User: The target is a DUF2493 domain-containing protein from Actinomycetes.

Target sequence: MLELVEPRVLVCGSRRWPWPQTVEAVLDRFTNRYGQDLVVIEGAATGADRAAHEWCRHNGLGRDRHRCYPVDWAAEKEARPDRWRMAGPERNTRMLLNERPRLVVAFHDHFAPASGGTSDMALRAVLSEVPVWLVPSENVMVGTWLRPGIFPADRIRRVTAELRAVEGRQHEAC

Starting minibinder: LPENITDEEFDKIQYDFLINPHPVRANDLPAFKKLMSLGFEIQDLKGVDPEKRAKLIREFAELFFGFKEKEAKK

Here is the predicted structure of the unmutated complex.
Amino acid sequence: MLELVEPRVLVCGSRRWPWPQTVEAVLDRFTNRYGQDLVVIEGAATGADRAAHEWCRHNGLGRDRHRCYPVDWAAEKEARPDRWRMAGPERNTRMLLNERPRLVVAFHDHFAPASGGTSDMALRAVLSEVPVWLVPSENVMVGTWLRPGIFPADRIRRVTAELRAVEGRQHEAC
Amino acid sequence: LPENITDEEFDKIQYDFLINPHPVRANDLPAFKKLMSLGFEIQDLKGVDPEKRAKLIREFAELFFGFKEKEAKK
Repeated sequence: MLELVEPRVLVCGSRRWPWPQTVEAVLDRFTNRYGQDLVVIEGAATGADRAAHEWCRHNGLGRDRHRCYPVDWAAEKEARPDRWRMAGPERNTRMLLNERPRLVVAFHDHFAPASGGTSDMALRAVLSEVPVWLVPSENVMVGTWLRPGIFPADRIRRVTAELRAVEGRQHEAC
Repeated sequence: LPENITDEEFDKIQYDFLINPHPVRANDLPAFKKLMSLGFEIQDLKGVDPEKRAKLIREFAELFFGFKEKEAKK
């Protein structure tokens, strides 16, 4: 497999992230370094995703450099009334497999490894050997790398099985 | 490189590490994994062993700046 050489950054975080300027600062720093090679990936949620989305629009990134992965929640609830909640995790897996980010930056002031959309994205990234940097506050310079061991063992096992199943379907199609 | 690196100085080093292109490239993956491992240990030692933590912070900085020095010569 050819290695990814382009800076491909996935932004996720709280749907109520109160400091969009931290997202802007990180993306500005990446732009100063990488210029037009920067690719930004986000899931079209509110909060952190919205800050990245608006930053991309303000900075004129086209669809080749701004990769937006929305979920149509109304359509999901109509199509799968008992399983529509799977659409978020499935979108997170699509972002990883389709876009192959080199880095995930998670903006969350109450990050919880046990549940939630940000921890789902982070867990899938960590299990896929994609580093995750957590920004926990308005101070963008202070953050931590997330290690695999912070997630509950049963959650790790379940998501690992989900990722392996997706990989198995890809091999079967060959 | 100062002998004593403050927490604020280390925060800046980590922030610079985050966006430096070489730590996340496949050619530098072993060095990146080493820096992440050091980062995890440094986090674990906060409030526990200040002397060992300071030593690991310096090790992190030396490895990172050695990597940046090679990058700048390209």

Reply: All structures and binding effects here are a model's predictions, with nothing measured in an assay.

User: Gln14, in the binder's first helix, packs against target Trp133. Would Gln14→Pro hurt how this binder sticks?

Reply: Yes, it's predicted to hurt badly, leaving no reliable bound structure. Proline probably disrupts the helix as well as removing glutamine's contact.

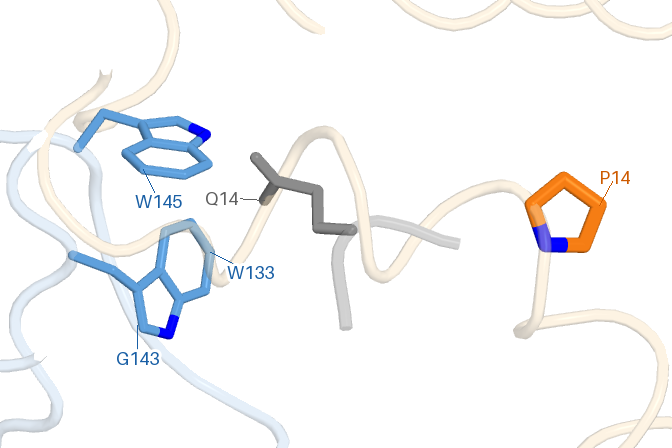
Gln14→Pro overlaid on the earlier pose near target Trp133 and Trp145, with the old side chain gray, the new one orange and target residues blue. Here and below, any dashes link polar atoms that lie close in one sampled model; some don't hold up in repeat predictions, and the text doesn't count them.

User: Tell me whether Gln14→Leu, at that same site, gains or loses affinity.

Reply: It loses much of its predicted affinity, and its placement is uncertain. Leucine suits helices, so both results suggest that glutamine's polar amide matters.

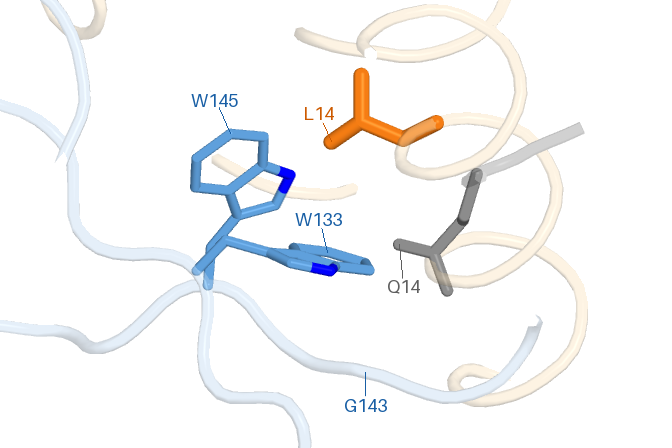
Gln14→Leu with target Trp133, Gly143 and Trp145.

User: Binder Ala26, in the first helix, makes no consistent target contact. Is Ala26→Ile likely to be harmful?

Reply: Yes, likely harmful, with no dependable pose. Lost contacts don't explain it, though a β-branched side chain may fit the helix poorly.

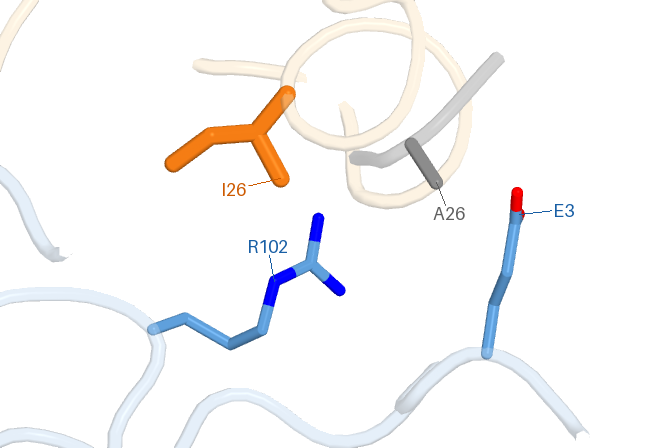
Ala26→Ile overlaid on the earlier pose, with target Glu3 and Arg102.

User: Binder Ile19 rests against Arg29 and Phe30 on a target helix. Tell me if Ile19→Glu compromises binding.

Reply: Yes, predicted binding is severely compromised, and no clear complex emerges. Despite the nearby arginine, this spot seems to need nonpolar packing.

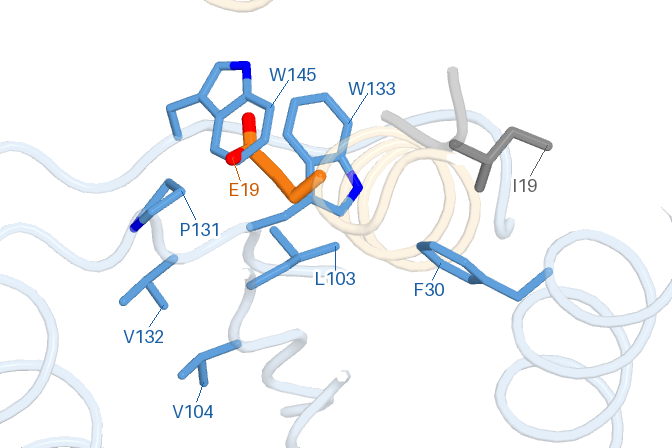
Ile19→Glu overlaid on the earlier pose, with target Phe30, Leu103 and Trp133.

User: Binder Val24 grazes target Arg102, while Gln43, in the second helix, brushes target Thr144 and Trp145. Predict the outcome of Val24→Trp/Gln43→Val on complex formation.

Reply: It's predicted to be strongly disfavoured, without a trustworthy pose. Tryptophan's bulk or the loss of glutamine's amide could be responsible, but this mutant can't separate them.

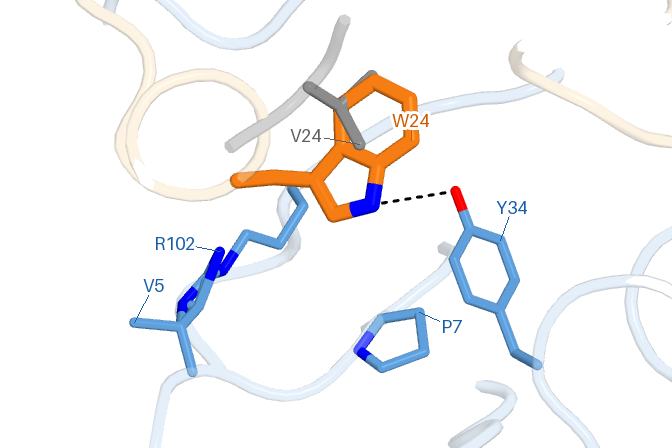
Val24→Trp with target Val5, Pro7, Tyr34 and Arg102.

User: Binder Tyr15 lies against target Arg29, Val140 and Met141, and binder Met36 against target Trp145. Would Tyr15→Leu/Met36→Glu hurt?

Reply: Yes, the expected harm is large, and the binder can't be placed reliably. One edit removes a broad ring and the other puts charge beside tryptophan, so either could be costly.

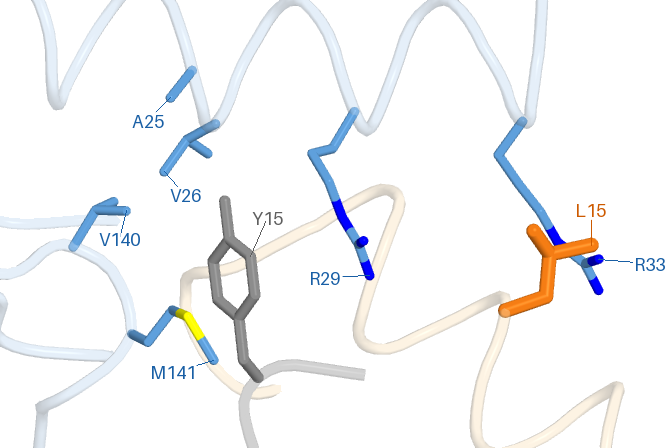
Tyr15→Leu overlaid on the earlier pose, with target Arg29, Val140 and Met141.

User: Asp44, in the binder's second helix, forms a salt bridge with target Arg147. Does Asp44→Trp gain or lose affinity?

Reply: It's predicted to lose affinity, with no well-defined pose. Tryptophan can't supply the negative charge that arginine presumably favours here.

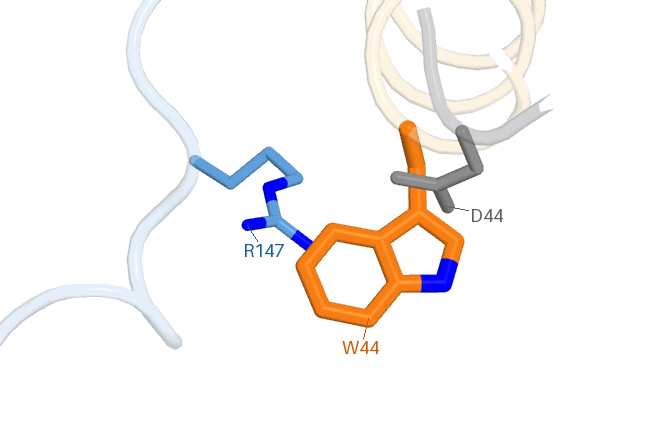
Asp44→Trp beside target Arg147.

User: Phe17, in the binder's first helix, packs against target Trp145. Is Phe17→Gln likely to be harmful?

Reply: Yes, likely very harmful, and the bound arrangement becomes uncertain. A polar amide is probably a poor substitute for a hydrophobic ring against tryptophan.

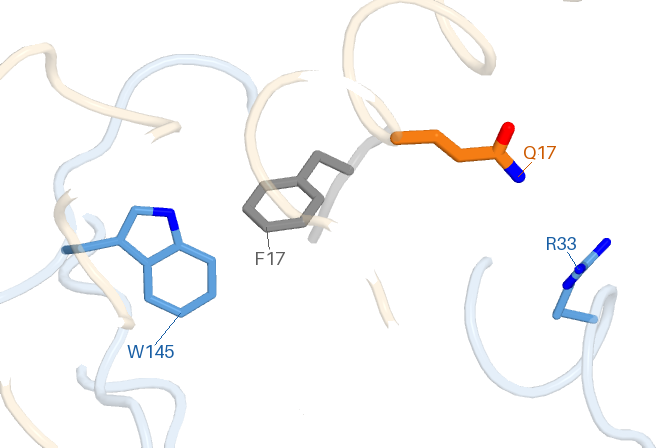
Phe17→Gln overlaid on the earlier pose, with target Arg33 and Trp145.

User: Binder Arg25 only skims target Val5 and Tyr34. Tell me if Arg25→Lys compromises binding.

Reply: Yes, modelled binding is compromised, and no convincing pose remains. The charge is preserved, and such faint contacts don't explain the loss.

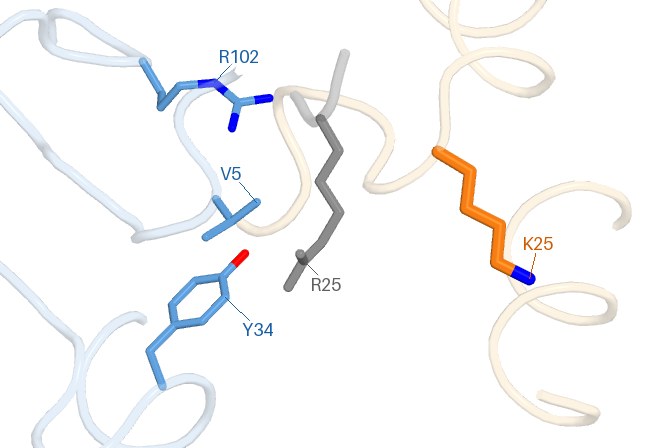
Arg25→Lys overlaid on the earlier pose, with target Val5, Tyr34 and Arg102.

User: Gly39, in the binder's second helix, has no lasting target contact. What does Gly39→Ala do to complex formation?

Reply: Complex formation is predicted to be strongly favoured, so this mutant replaces the starting design as the baseline. Ala39 just touches target Trp145, while binder Phe40 loses contact with target Leu146. That hardly explains so large a gain; alanine may instead steady the helix, where glycine is flexible.

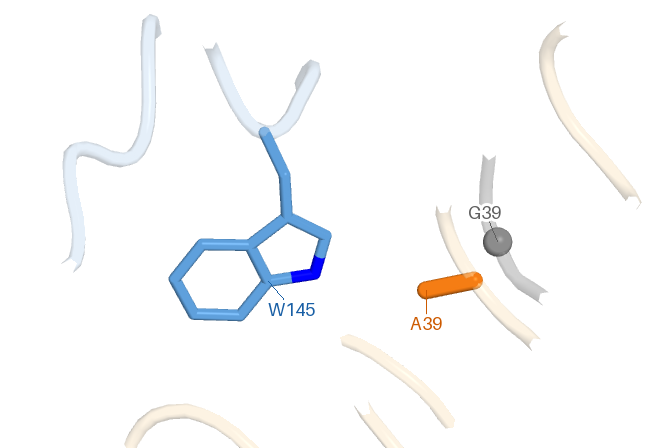
Gly39→Ala beside target Trp145.

User: In this baseline, binder Phe40 packs against target Trp145 and Arg147, with a backbone hydrogen bond to the arginine. Would Phe40→Arg hurt?

Reply: Yes, it's predicted to hurt. Arg40 still lies against Arg147 and hydrogen-bonds to target Leu146's backbone, but the Trp145 contact and original hydrogen bond disappear. The new bond apparently can't make up for the ring.

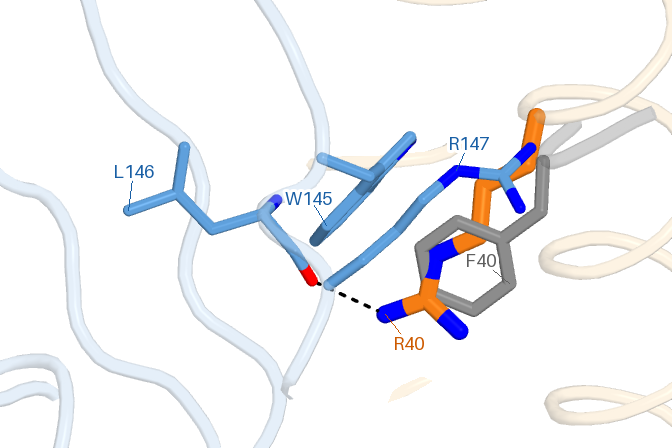
Phe40→Arg with target Trp145, Leu146 and Arg147.

User: Tell me whether Phe40→Glu, replacing the same ring, gains or loses affinity.

Reply: It's expected to lose affinity. Glu40 keeps only the packing against target Arg147, forming no salt bridge. With both charges faring poorly, simple repulsion seems a weaker explanation than lost aromatic packing.

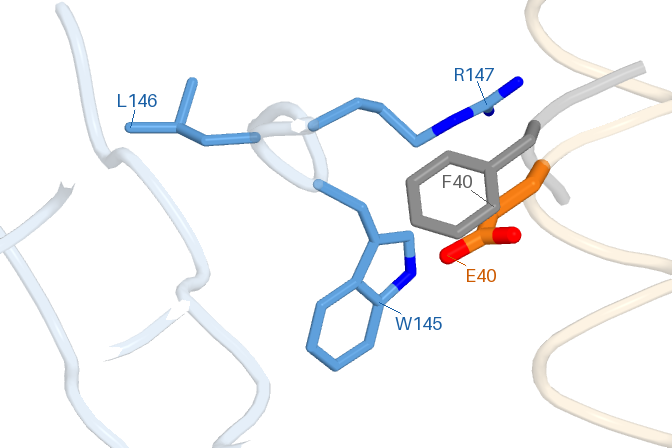
Phe40→Glu with target Trp145, Leu146 and Arg147.

User: Returning to binder Phe17 against target Trp145, is Phe17→Tyr likely to be harmful?

Reply: Yes, likely very harmful. Tyr17 still meets Trp145. Binder Lys12 and Phe40 gain packing with target Met141 and Leu146 respectively, while binder Gln43 leaves target Thr144. These shifts don't explain the drop, but together with the glutamine result, it suggests this position dislikes polar groups.

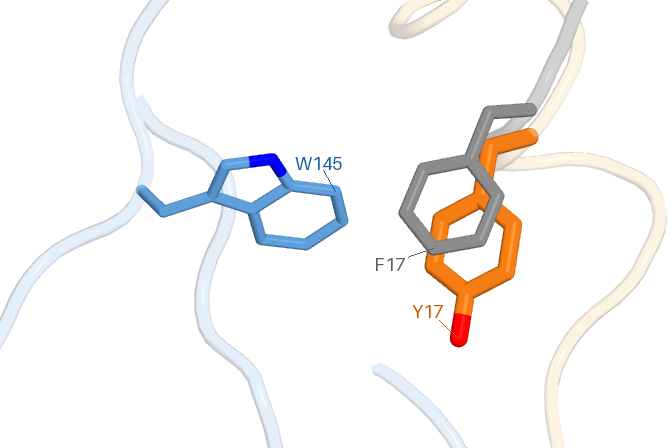
Phe17→Tyr beside target Trp145.

User: Leu18, in the binder's first helix, nestles among Leu103, Trp133 and Trp145 on the target's strands. Does Leu18→Asp compromise binding?

Reply: Yes, predicted binding suffers greatly. Asp18 makes just a backbone hydrogen bond to Trp133, and the binder shifts. Its Ile19 and Pro21 find new contacts, but its Gln14 leaves Trp133 and its Tyr15 leaves target Arg29 and Val140. The hydrophobic patch probably can't accommodate a charge.

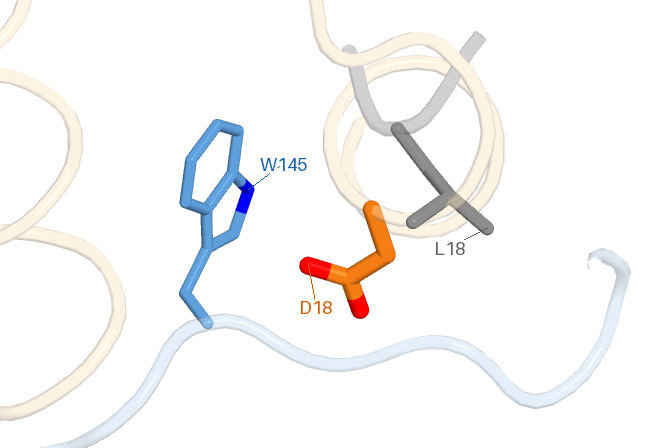
Leu18→Asp near target Trp145, with the old binder overlaid on the new pose.

User: Predict the outcome of Phe40→Lys, again replacing the ring against target Trp145 and Arg147.

Reply: Complex formation is predicted to be disfavoured. Lys40 reaches both residues but lacks the backbone hydrogen bond. As with arginine and glutamate, a flexible charged chain seems to fit less well than a flat ring.

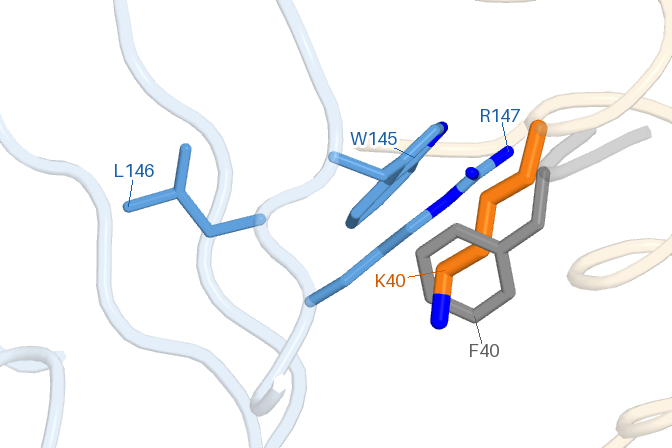
Phe40→Lys with target Trp145, Leu146 and Arg147.

User: In the binder's first helix, Asp11 lightly touches target Met141 and Val142, and Pro21 has no regular target contact. Would Asp11→Glu/Pro21→Leu hurt?

Reply: No, it should help a great deal, and this mutant becomes the baseline. Glu11 packs against Val142, and Leu21 against target Pro131 and Trp145. Binder Tyr15 and His22 gain contact with target Val26 and Tyr34 respectively, while binder Phe32 leaves Pro131. Glutamate's longer reach and leucine's nonpolar surface could both contribute, but neither edit is tested alone.

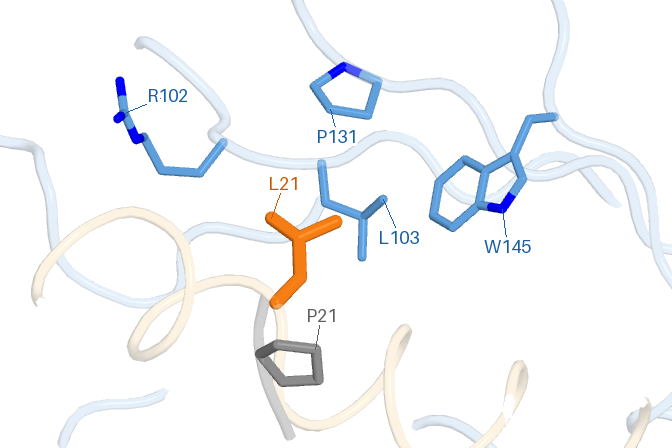
Pro21→Leu with target Arg102, Leu103, Pro131 and Trp145.

User: Binder Lys12 now grazes target Met141, and binder His22 rests on target Pro7 and Tyr34. Does Lys12→Glu/His22→Gln gain or lose affinity?

Reply: Neither; predicted affinity is about the same, so the baseline stays. Glu12 packs against Met141. Gln22 meets target Pro7 and Arg102 and hydrogen-bonds to the backbone of target Val5 and Glu6. Binder Arg25 moves away from the like-charged Arg102 and bonds to target Glu129's backbone. The Tyr34 contact goes, as does binder Tyr15's with target Val26, so gains and losses may cancel.

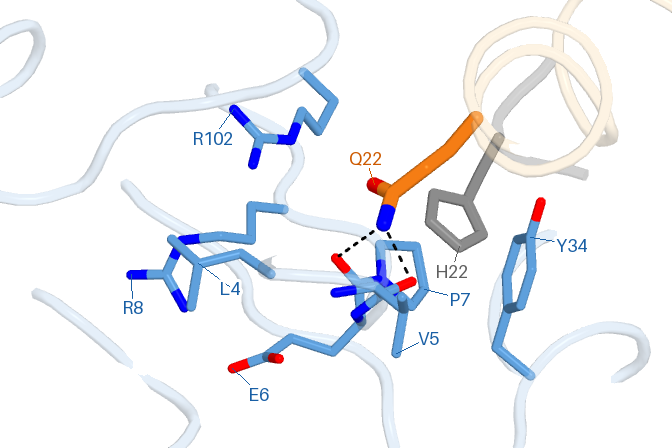
His22→Gln with target Val5, Glu6, Pro7, Tyr34 and Arg102.

User: Which design is best overall?

Reply: The one carrying Asp11→Glu/Pro21→Leu/Gly39→Ala, which has a confidently modelled interface and is predicted to bind far better than the start.

Its sequence: LPENITDEEFEKIQYDFLINLHPVRANDLPAFKKLMSLAFEIQDLKGVDPEKRAKLIREFAELFFGFKEKEAKK

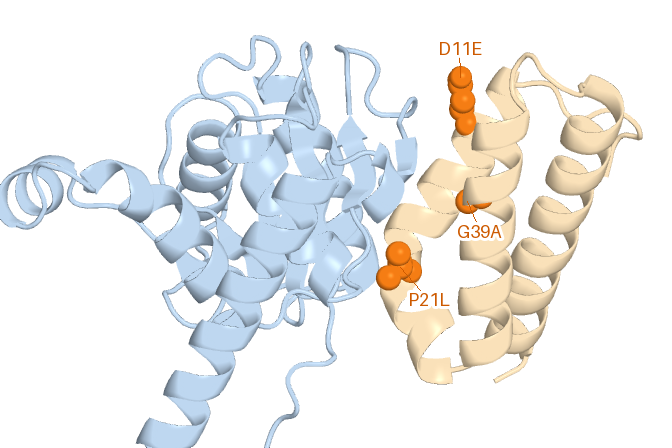
The final complex, with the target pale blue, the binder pale orange and the side chains that differ from the start as orange spheres.

User: What does this target want from a binder?

Reply: The predictions favour hydrophobic cover for target Trp145 and its neighbours Leu103, Pro131 and Trp133. Binder Phe17, Leu18, Leu21, Met36 and Phe40 provide it, with Ile19 against target Phe30 and Tyr15 spanning target Val26, Arg29, Val140 and Met141. The evidence is clearest for phenylalanine at 17 and 40 and nonpolar chains at 18 and 19. Glu11, Tyr15, Leu21 and Met36 are supported only by paired edits.

Around that core, the models favour binder Gln14, which hydrogen-bonds to Trp145 in the final design, and acidic partners for the target's arginines: Asp44 for Arg147 and, though untested, Asp16 for Arg29. They also prefer small alanines at binder positions 26 and 39, and arginine over lysine at 25, while 12 and 22 tolerate a joint change.

The predictions argue against charge at binder positions 18, 19 or 40, polar groups at 17, even tyrosine's hydroxyl, and giving up the amide at 14 or the salt bridge at 44.